Designing a nanobody against a RelE-family toxin

The target is the toxin component of a bacterial toxin-antitoxin system, from the RelE family, and may be one domain of it: MAIRSFLHPGLERFARTGDTSGIVAQHAPKLNQLLAQLSFSGGSSLHLKQVPGFHSVKLKFQTELYAVKVNASWRLIFRIENGEICDLDYVQYH
The starting binder is a nanobody, with each chain numbered sequentially from its first residue: EVQLVESGGGLVQTGDSLRLSCAASGSSSRIYLMAWFRQAPGKQRELVARVTAGGSTKYADFAKVRFTISRDTAKQTVYLQMSSLRPEDTAVYYCAVSTIDDAYWGQGTQVTVSS

In silico complex, binder last:
């Protein structure tokens, strides 16, 4: 499967069961869309470039993280390893 | 603001083992990457090893056999177990961590390996 691991238990529970208690409930339709897109694309840059707000997260000594936009202040953050999305996290930017 | 406290460096002899530790505190966001770098006099700082929040590791070629990186997520601490130390491992070893917003560096701990 294209999403191998989650760092965010609430997002993982939502992805697995639809339970919204661990996420912002209003994000559920967008998160469903993004999860489907990430599951379809895996680590493929061709498909990931079509996801709104896809970009690398700048790290001073290494650039390994990627992001896609949930909305103006929220992101999904992940790594790509062996064509799979790993360590998928759900965070708010300030 | 992330604060890093490194420990475990020192003077050892060729063939000895040494364990470096680096504890991170003060972070309000997840630490996605913890790493060890080293810098010998007159040389560029180089990656030794790094470990991700999910536990995936990567090593420089010189470190693959002799060094092991690990992290304790509950303590937000990264370790570098160094074995079979050689004089060429002599360097200042730096802990580094990355959050979503920024990267942070420790002050460095000296490791000196005598022949």
């Amino acid at each position: 499967m294209a999403i191998r691991s989650f760092l965010h238990p609430g997002l993982e529970r939502f992805a697995r069961t639809g339970d919204t208690s661990g996420i912002v409930a209003q994000h559920a339709p967008k998160l469903n869309q993004l999860l489907a897109q990430l599951s379809f694309s895996g680590g493929s840059s061709l498909h990931l470039k079509q996801v709104p707000g896809f970009h690398s997260v700048k790290l001073k000594f290494q650039t390994e993280l990627y992001a896609v936009k949930v909305n103006a202040s929220w992101r999904l953050i992940f790594r790509i390893e062996n064509g799979e999305i790993c360590d998928l996290d759900y965070v708010q930017y300030h | 603001e992330v604060q890093l406290v490194e420990s475990g460096g020192g003077l050892v002899q060729t063939g000895d083992s040494l364990r470096l530790s680096c504890a991170a505190s003060g972070s309000s966001s997840r630490i996605y990457l913890m790493a060890w770098f080293r810098q010998a006099p007159g040389k560029q700082r180089e990656l030794v090893a790094r470990v991700t929040a999910g536990g995936s590791t990567k090593y420089a070629d010189f470190a693959k056999v002799r060094f092991t990186i690990s992290r304790d997520t509950a303590k937000q601490t990264v370790y570098l177990q160094m074995s079979s130390l050689r004089p060429e491992d002599t360097a200042v070893y730096y802990c580094a961590v990355s959050t979503i917003d920024d990267a942070y560096w420790g002050q460095g701990t000296q490791v000196t390996v005598s022949s």
All structures and outcomes described here come from a structure prediction model; none was measured in a laboratory.

V97 sits in CDR3 of the binder. Starting from the original design, what does V97L do? It brings a large predicted gain, and L97 is carried forward in the new running best. The contacts do not show why. V97 only grazes F61 of the target, and L97 does no more than that. Leucine is a slightly larger hydrophobic side chain than valine, but no new contact with the target accounts for the size of the effect.

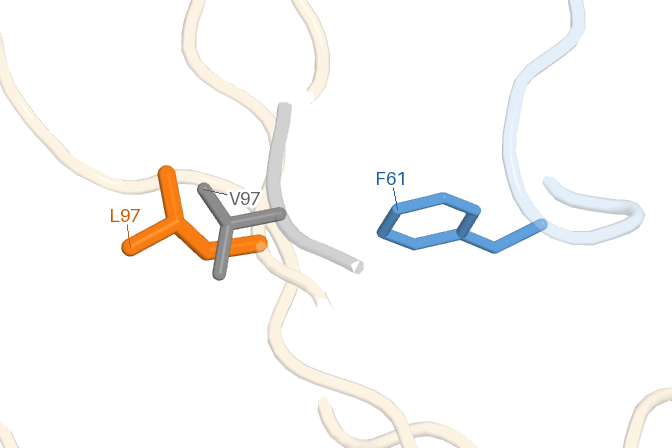
Close-up of V97L, with the old side chain in gray, the new one in orange and the target's F61 in blue. Each close-up shows one of several predicted models, with close polar atoms joined by dashes; the text goes by what most predictions agree on, which may be fewer bonds.

S56, in CDR2, H-bonds to E81 of the target. How does the running best respond to S56K? The predicted effect is strongly negative, so S56 stays. This is surprising from the local contacts alone: K56 packs against E81 and forms a salt bridge with it, a sensible pairing of opposite charges. Elsewhere, S98 of the binder gains packing on the target's L59. Nothing in these contacts explains the loss, which is a reminder that an attractive new salt bridge does not guarantee a better predicted binder.

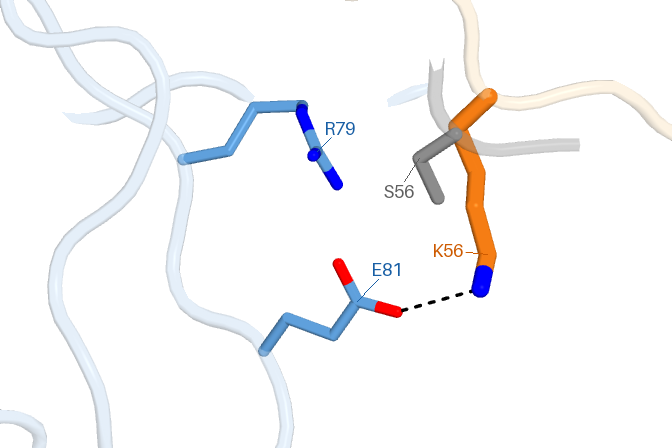
Close-up of S56K, with the target's R79 and E81.

Now take S56K together with a CDR3 mutation, as S56K/S98D. Is the pair better or worse than the running best, which has serine at both positions? The modelled interface improves, and both mutations are carried forward. K56 again has its salt bridge with the target's E81, and now packs on R79 as well as E81. S98 packed on K60 and F61; D98 packs on L59, K60 and F61, and its side chain H-bonds to the backbone of K60, F61 and Q62. Nearby, R50 of the binder gains an H-bond to the backbone of F61 and is no longer close to the like-charged R79, while T52 loses its packing on R79 and I100 its packing on V57. Since S56K alone is predicted to be much worse, adding S98D makes the difference here, probably because aspartate's charged, polar side chain suits this stretch of exposed backbone. S98D without K56 remains untested.

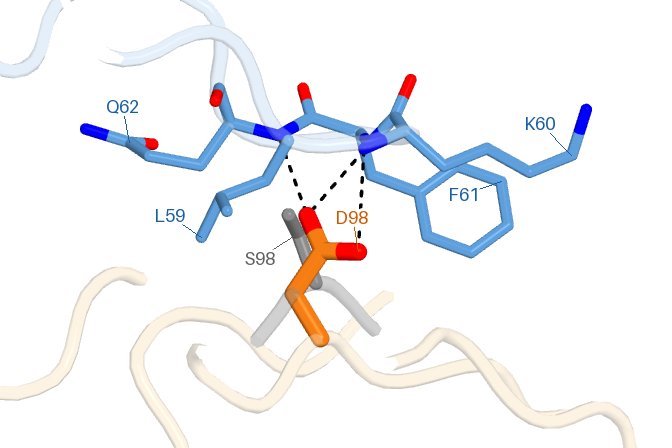
Close-up of S98D, with the target's L59, K60, F61 and Q62.

A53 in CDR2 packs on the target's L7, and L97 in CDR3 lies at the edge of F61. What does the double mutant A53L/L97I do? It is expected to be a much weaker binder, and the running best is unchanged. L53 still packs on L7, and I97 still only skirts F61. The visible losses are at other binder positions: R30 no longer H-bonds to the backbone of L7, nor R50 to the backbone of F61. Leucine's extra bulk at 53 may disturb its surroundings, but with two mutations made at once, neither can be singled out.

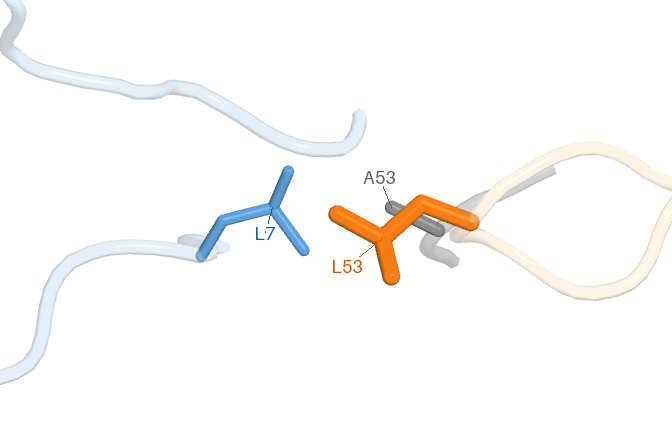
Close-up of A53L, with the target's L7.

R50, in CDR2, H-bonds through its side chain to the backbone of F61 and also to Q62 of the target. What is the price of removing that side chain with R50G? Practically none: the prediction is about level with the running best, which keeps R50. G50 has no lasting contact with the target, so both H-bonds vanish with little consequence. The likely inference is that they contribute little overall in this model. An H-bond seen in a structure is not necessarily one the interface depends on.

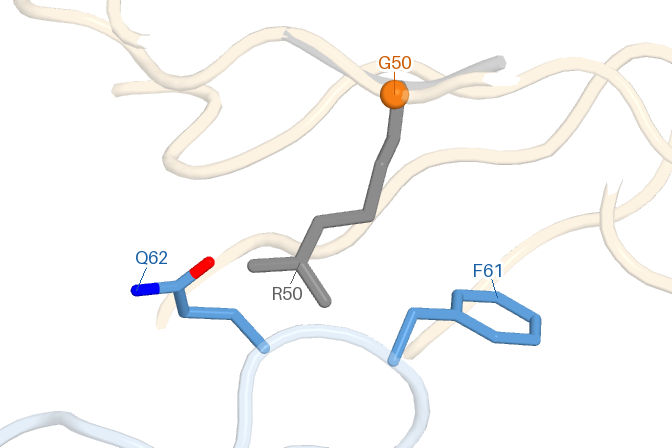
Close-up of R50G, with the target's F61 and Q62.

D98 can be tested by a near neighbour in size. Does D98N, which removes the negative charge, hold its own against the running best? It gives a predicted loss, and D98 is retained. N98 still packs on the target's L59 and F61 and still H-bonds to the backbone of F61, but the H-bonds to the backbone of K60 and Q62 disappear, as does the packing on K60. Because asparagine is so similar in size, the charge of aspartate probably matters here.

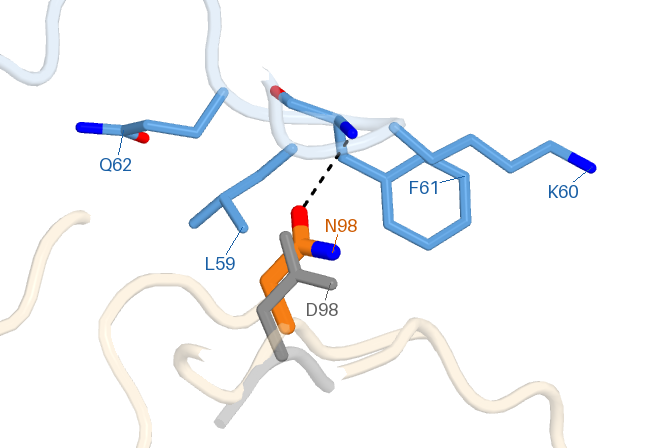
Close-up of D98N, with the target's L59, K60, F61 and Q62.

S29 lies in CDR1 and has no steady contact with the target. What does S29R add? A predicted gain: R29 joins the running best. Its side chain H-bonds to the backbone of Q92 and packs on H94, both in the target. The simplest explanation is reach, since arginine is long and polar enough to engage a region that serine leaves alone.

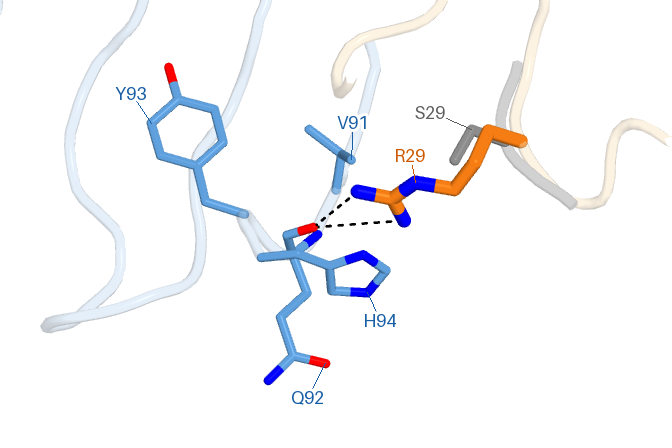
Close-up of S29R, with the target's V91, Q92, Y93 and H94.

Two CDR1 residues, R30 and Y32, both contact the target's D89. What follows from changing them together, as R30Y/Y32L? A large predicted loss, so both originals stay. The model gives no dependable placement for this mutant, so its new contacts cannot be read. What is at stake is clear from the running best. R30 forms a salt bridge with D89, packs on L7 and D89, and H-bonds to the backbone of L7; Y32 H-bonds to D89 and packs on L7, L59, I77 and D89. Tyrosine at 30 and leucine at 32 have no positive charge to offer D89, which may be part of the problem, though the pair does not show which mutation matters more.

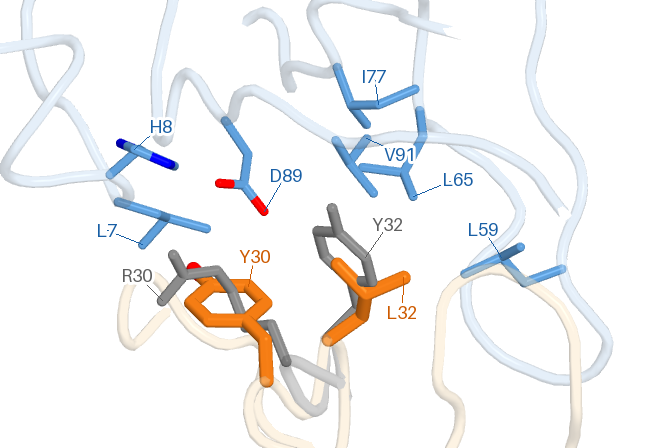
Close-up of R30Y/Y32L laid onto the earlier design's pose, with the target's L7, H8, L59, L65, I77, D89 and V91.

A96 is a small CDR3 residue packed on the target's F61. What if it becomes lysine while D98 becomes asparagine, as A96K/D98N? The mutant is predicted to be far weaker, and the running best stands. Again the modelled placement is too uncertain for its contacts to be interpreted. D98N alone gave a more moderate loss, though in a design that still had S29. That hints that A96K adds to the damage, perhaps because a long, charged side chain is a poor replacement for a small one against an aromatic ring, but the pair does not prove it.

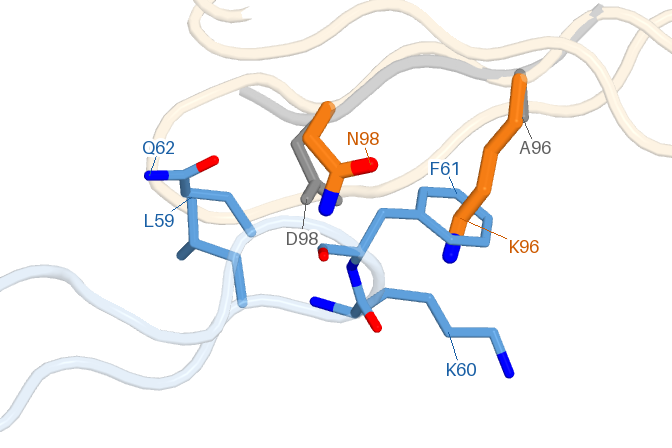
Close-up of A96K/D98N laid onto the earlier design's pose, with the target's L59, K60, F61 and Q62.

Can R29 and D98 be exchanged for asparagine and isoleucine, as R29N/D98I? The predicted effect is strongly negative, and neither mutation is kept. The binder shifts on the target. N29 has no lasting contact, so the H-bond to the backbone of Q92 and the packing on H94 are gone. I98 merely grazes F61 and L65, and D98's backbone H-bonds are lost. In the shifted pose, R50 of the binder again sits near the like-charged R79, and K56 no longer packs on R79. Isoleucine's side chain cannot H-bond, which probably hurts at 98, but the two mutations share the blame.

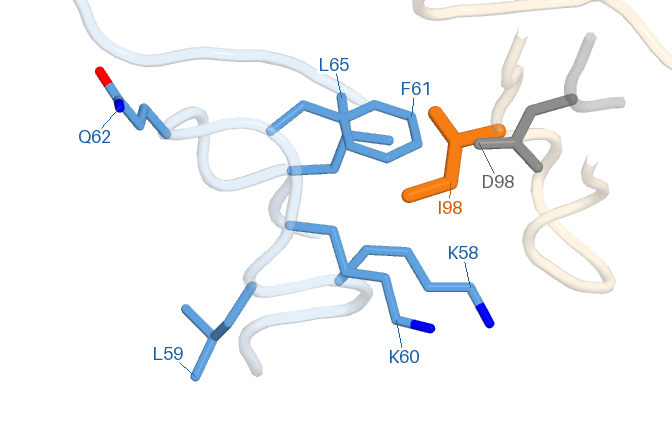
Close-up of D98I, with the target's K58, L59, K60, F61, Q62 and L65.

Would another positive charge serve at 29, combined with a small polar residue in CDR2? The mutant is R29K/G54S. It comes out as a weaker predicted binder, so R29 and G54 remain. K29 H-bonds to H94 of the target, but the H-bond to the backbone of Q92 and the packing on H94 are missing. G54 only skims L7 and D87, whereas S54 H-bonds to R79 and D87. K56 loses its packing on R79. The new H-bonds evidently do not compensate in the model. Arginine and lysine share a charge but not a shape, so they need not be interchangeable, although G54S may also contribute to the loss.

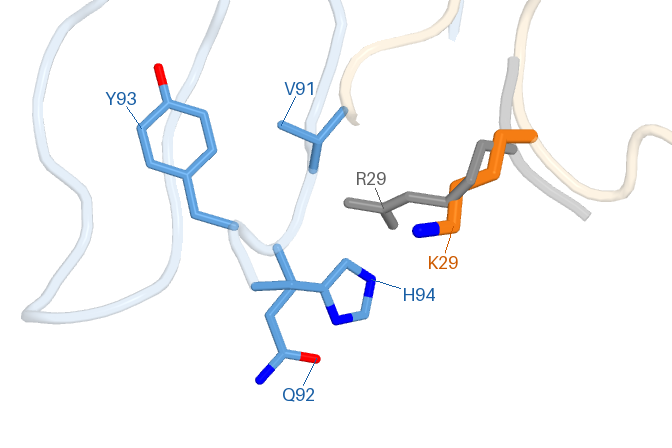
Close-up of R29K, with the target's V91, Q92, Y93 and H94.

If leucine serves well at 97, what does a much larger hydrophobic residue do, as in L97W? The modelled interface deteriorates, and L97 stays. W97, like L97, has only marginal contact with F61, and the one listed loss is K56's packing on R79. These contacts explain little. Tryptophan's size may simply be hard to accommodate in this part of CDR3.

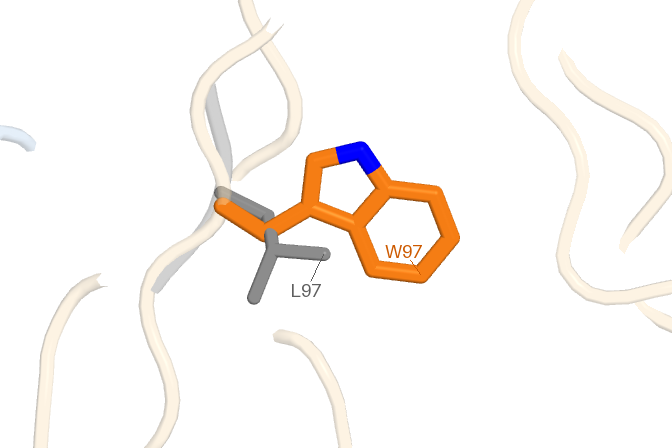
Close-up of L97W, where no target residue is close enough to be drawn.

What if D98 returns to serine, as D98S, with K56 and R29 in place? A large predicted loss follows, and the running best keeps D98. S98 still packs on the target's L59 and F61, but all three H-bonds to the backbone of K60, F61 and Q62 are gone. Neighbouring binder residues rearrange: Y32 trades packing on L59 for L65, L33 trades Q62 for T63, and R50 gains an H-bond to T63. Serine is shorter than aspartate and uncharged, so it is probably a poor substitute for those backbone contacts.

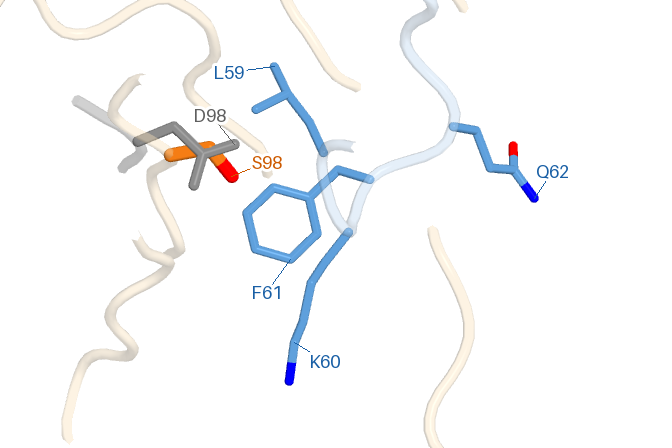
Close-up of D98S, with the target's L59, K60, F61 and Q62.

The earlier R30Y/Y32L pair left open what the first mutation does by itself. How does R30Y fare alone? It too is predicted to be much weaker, and R30 stays. Y30 still packs on the target's L7, but the salt bridge with D89, the packing on D89 and the H-bond to the backbone of L7 are all lost. Tyrosine has no positive charge to pair with D89, the likeliest reason for the drop. This mutation is therefore enough for a large predicted loss without any change at Y32.

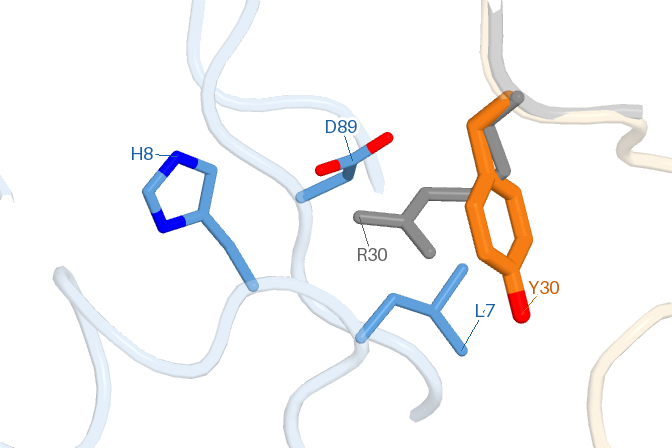
Close-up of R30Y, with the target's L7, H8 and D89.

And Y32 alone? Y32P replaces the aromatic residue with proline. The result is a large predicted loss, so Y32 is kept. No trustworthy pose emerges, which leaves only the old contacts to reason from: packing on L7, L59, I77 and D89 of the target, and an H-bond to D89. Proline has neither the aromatic ring nor the hydroxyl group of tyrosine, so it probably cannot replace that combination.

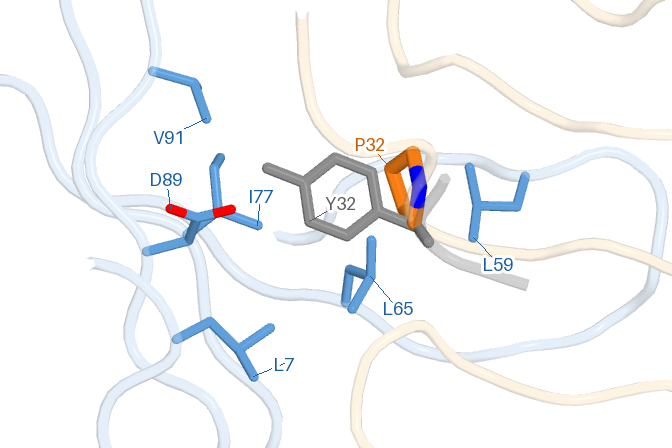
Close-up of Y32P, with the target's L7, L59, L65, I77, D89 and V91.

Proline can also be tried at the other end of CDR1's contact region, as R29P. Does the running best tolerate it? It is expected to bind less well, and R29 remains. P29 has no steady contact with the target, so the H-bond to the backbone of Q92 and the packing on H94 both go. K56 also loses its packing on R79. Proline lacks arginine's length and charge, a plausible reason for the loss.

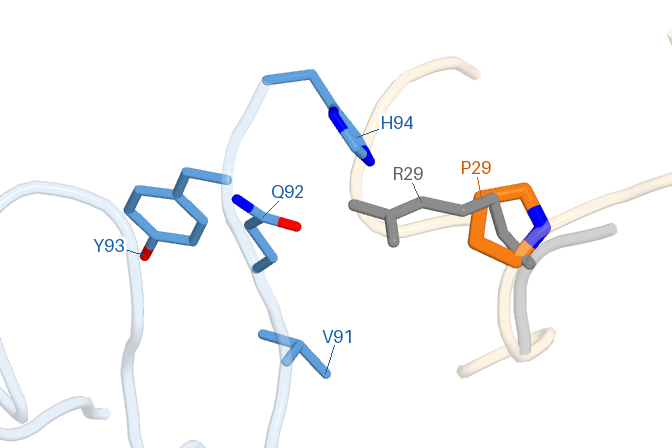
Close-up of R29P, with the target's V91, Q92, Y93 and H94.

Lysine at 32 could in principle pair with D89 by charge. What does it do alongside a CDR3 mutation, in Y32K/Y104G? The predicted effect is a large loss, and neither mutation is adopted. The pose shifts, and K32 packs on Y93 rather than engaging D89. The packing on L7, L59, I77 and D89 is lost, along with the H-bond to D89. Y104 had only slight contact with F61 and G104 has none, while A103 stops packing on F61. Losing the aromatic ring at 32 probably matters, but Y104G could contribute as well.

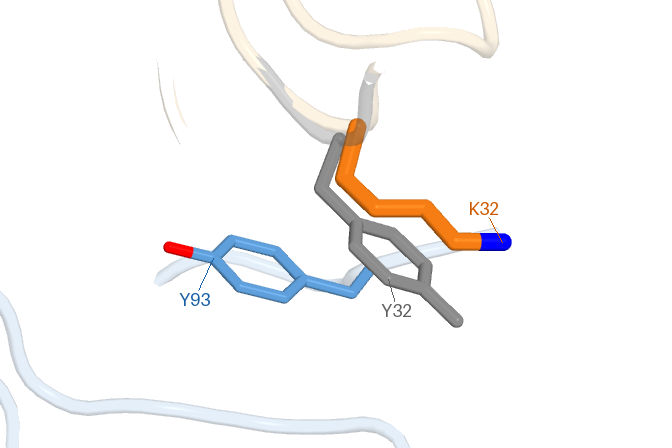
Close-up of Y32K, with the old binder laid onto the new pose and the target's Y93 shown.

The overall best is therefore the running best that has stood since S29R. It carries S29R, S56K, V97L and S98D, and is predicted to be a far stronger binder than the starting design: EVQLVESGGGLVQTGDSLRLSCAASGSSRRIYLMAWFRQAPGKQRELVARVTAGGKTKYADFAKVRFTISRDTAKQTVYLQMSSLRPEDTAVYYCALDTIDDAYWGQGTQVTVSS

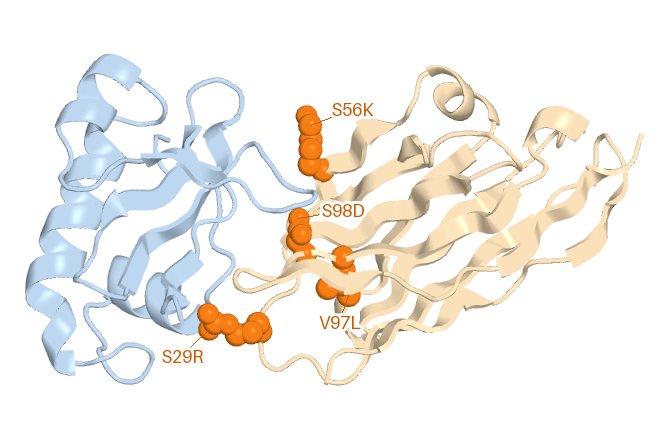
The whole final complex, with the target in pale blue, the binder in pale orange and the side chains that differ from the start as orange spheres.

What, then, do the predictions favor in a binder for this target? In CDR1, they favor a positive charge at 30 to pair with D89, and tyrosine at 32 to pack on L7, L59 and I77 while H-bonding to D89. Every replacement tried at either position goes with a large loss, though some came in pairs. At 29, arginine is preferred, reaching the backbone of Q92 and H94; serine and proline do less well, and lysine and asparagine appear only in losing pairs.

In CDR3, aspartate at 98 suits the backbone of K60, F61 and Q62. Asparagine and serine are each worse on their own, and isoleucine fails in a pair. Leucine is favored at 97 over valine and tryptophan, for reasons the contacts do not reveal. Around F61, the final design keeps small A96 and A103 beside the aromatic F37 and W105, and the one mutant with lysine at 96 fares badly, though alongside D98N.

In CDR2, lysine at 56 pairs with E81, but it is favored only together with D98. A53 packs on L7, and the case against a larger residue there is unsettled. R50 looks dispensable. The predictions advise against giving up the charge at 30 or 98, or the aromatic ring at 32, and against judging a mutation by its new contacts alone.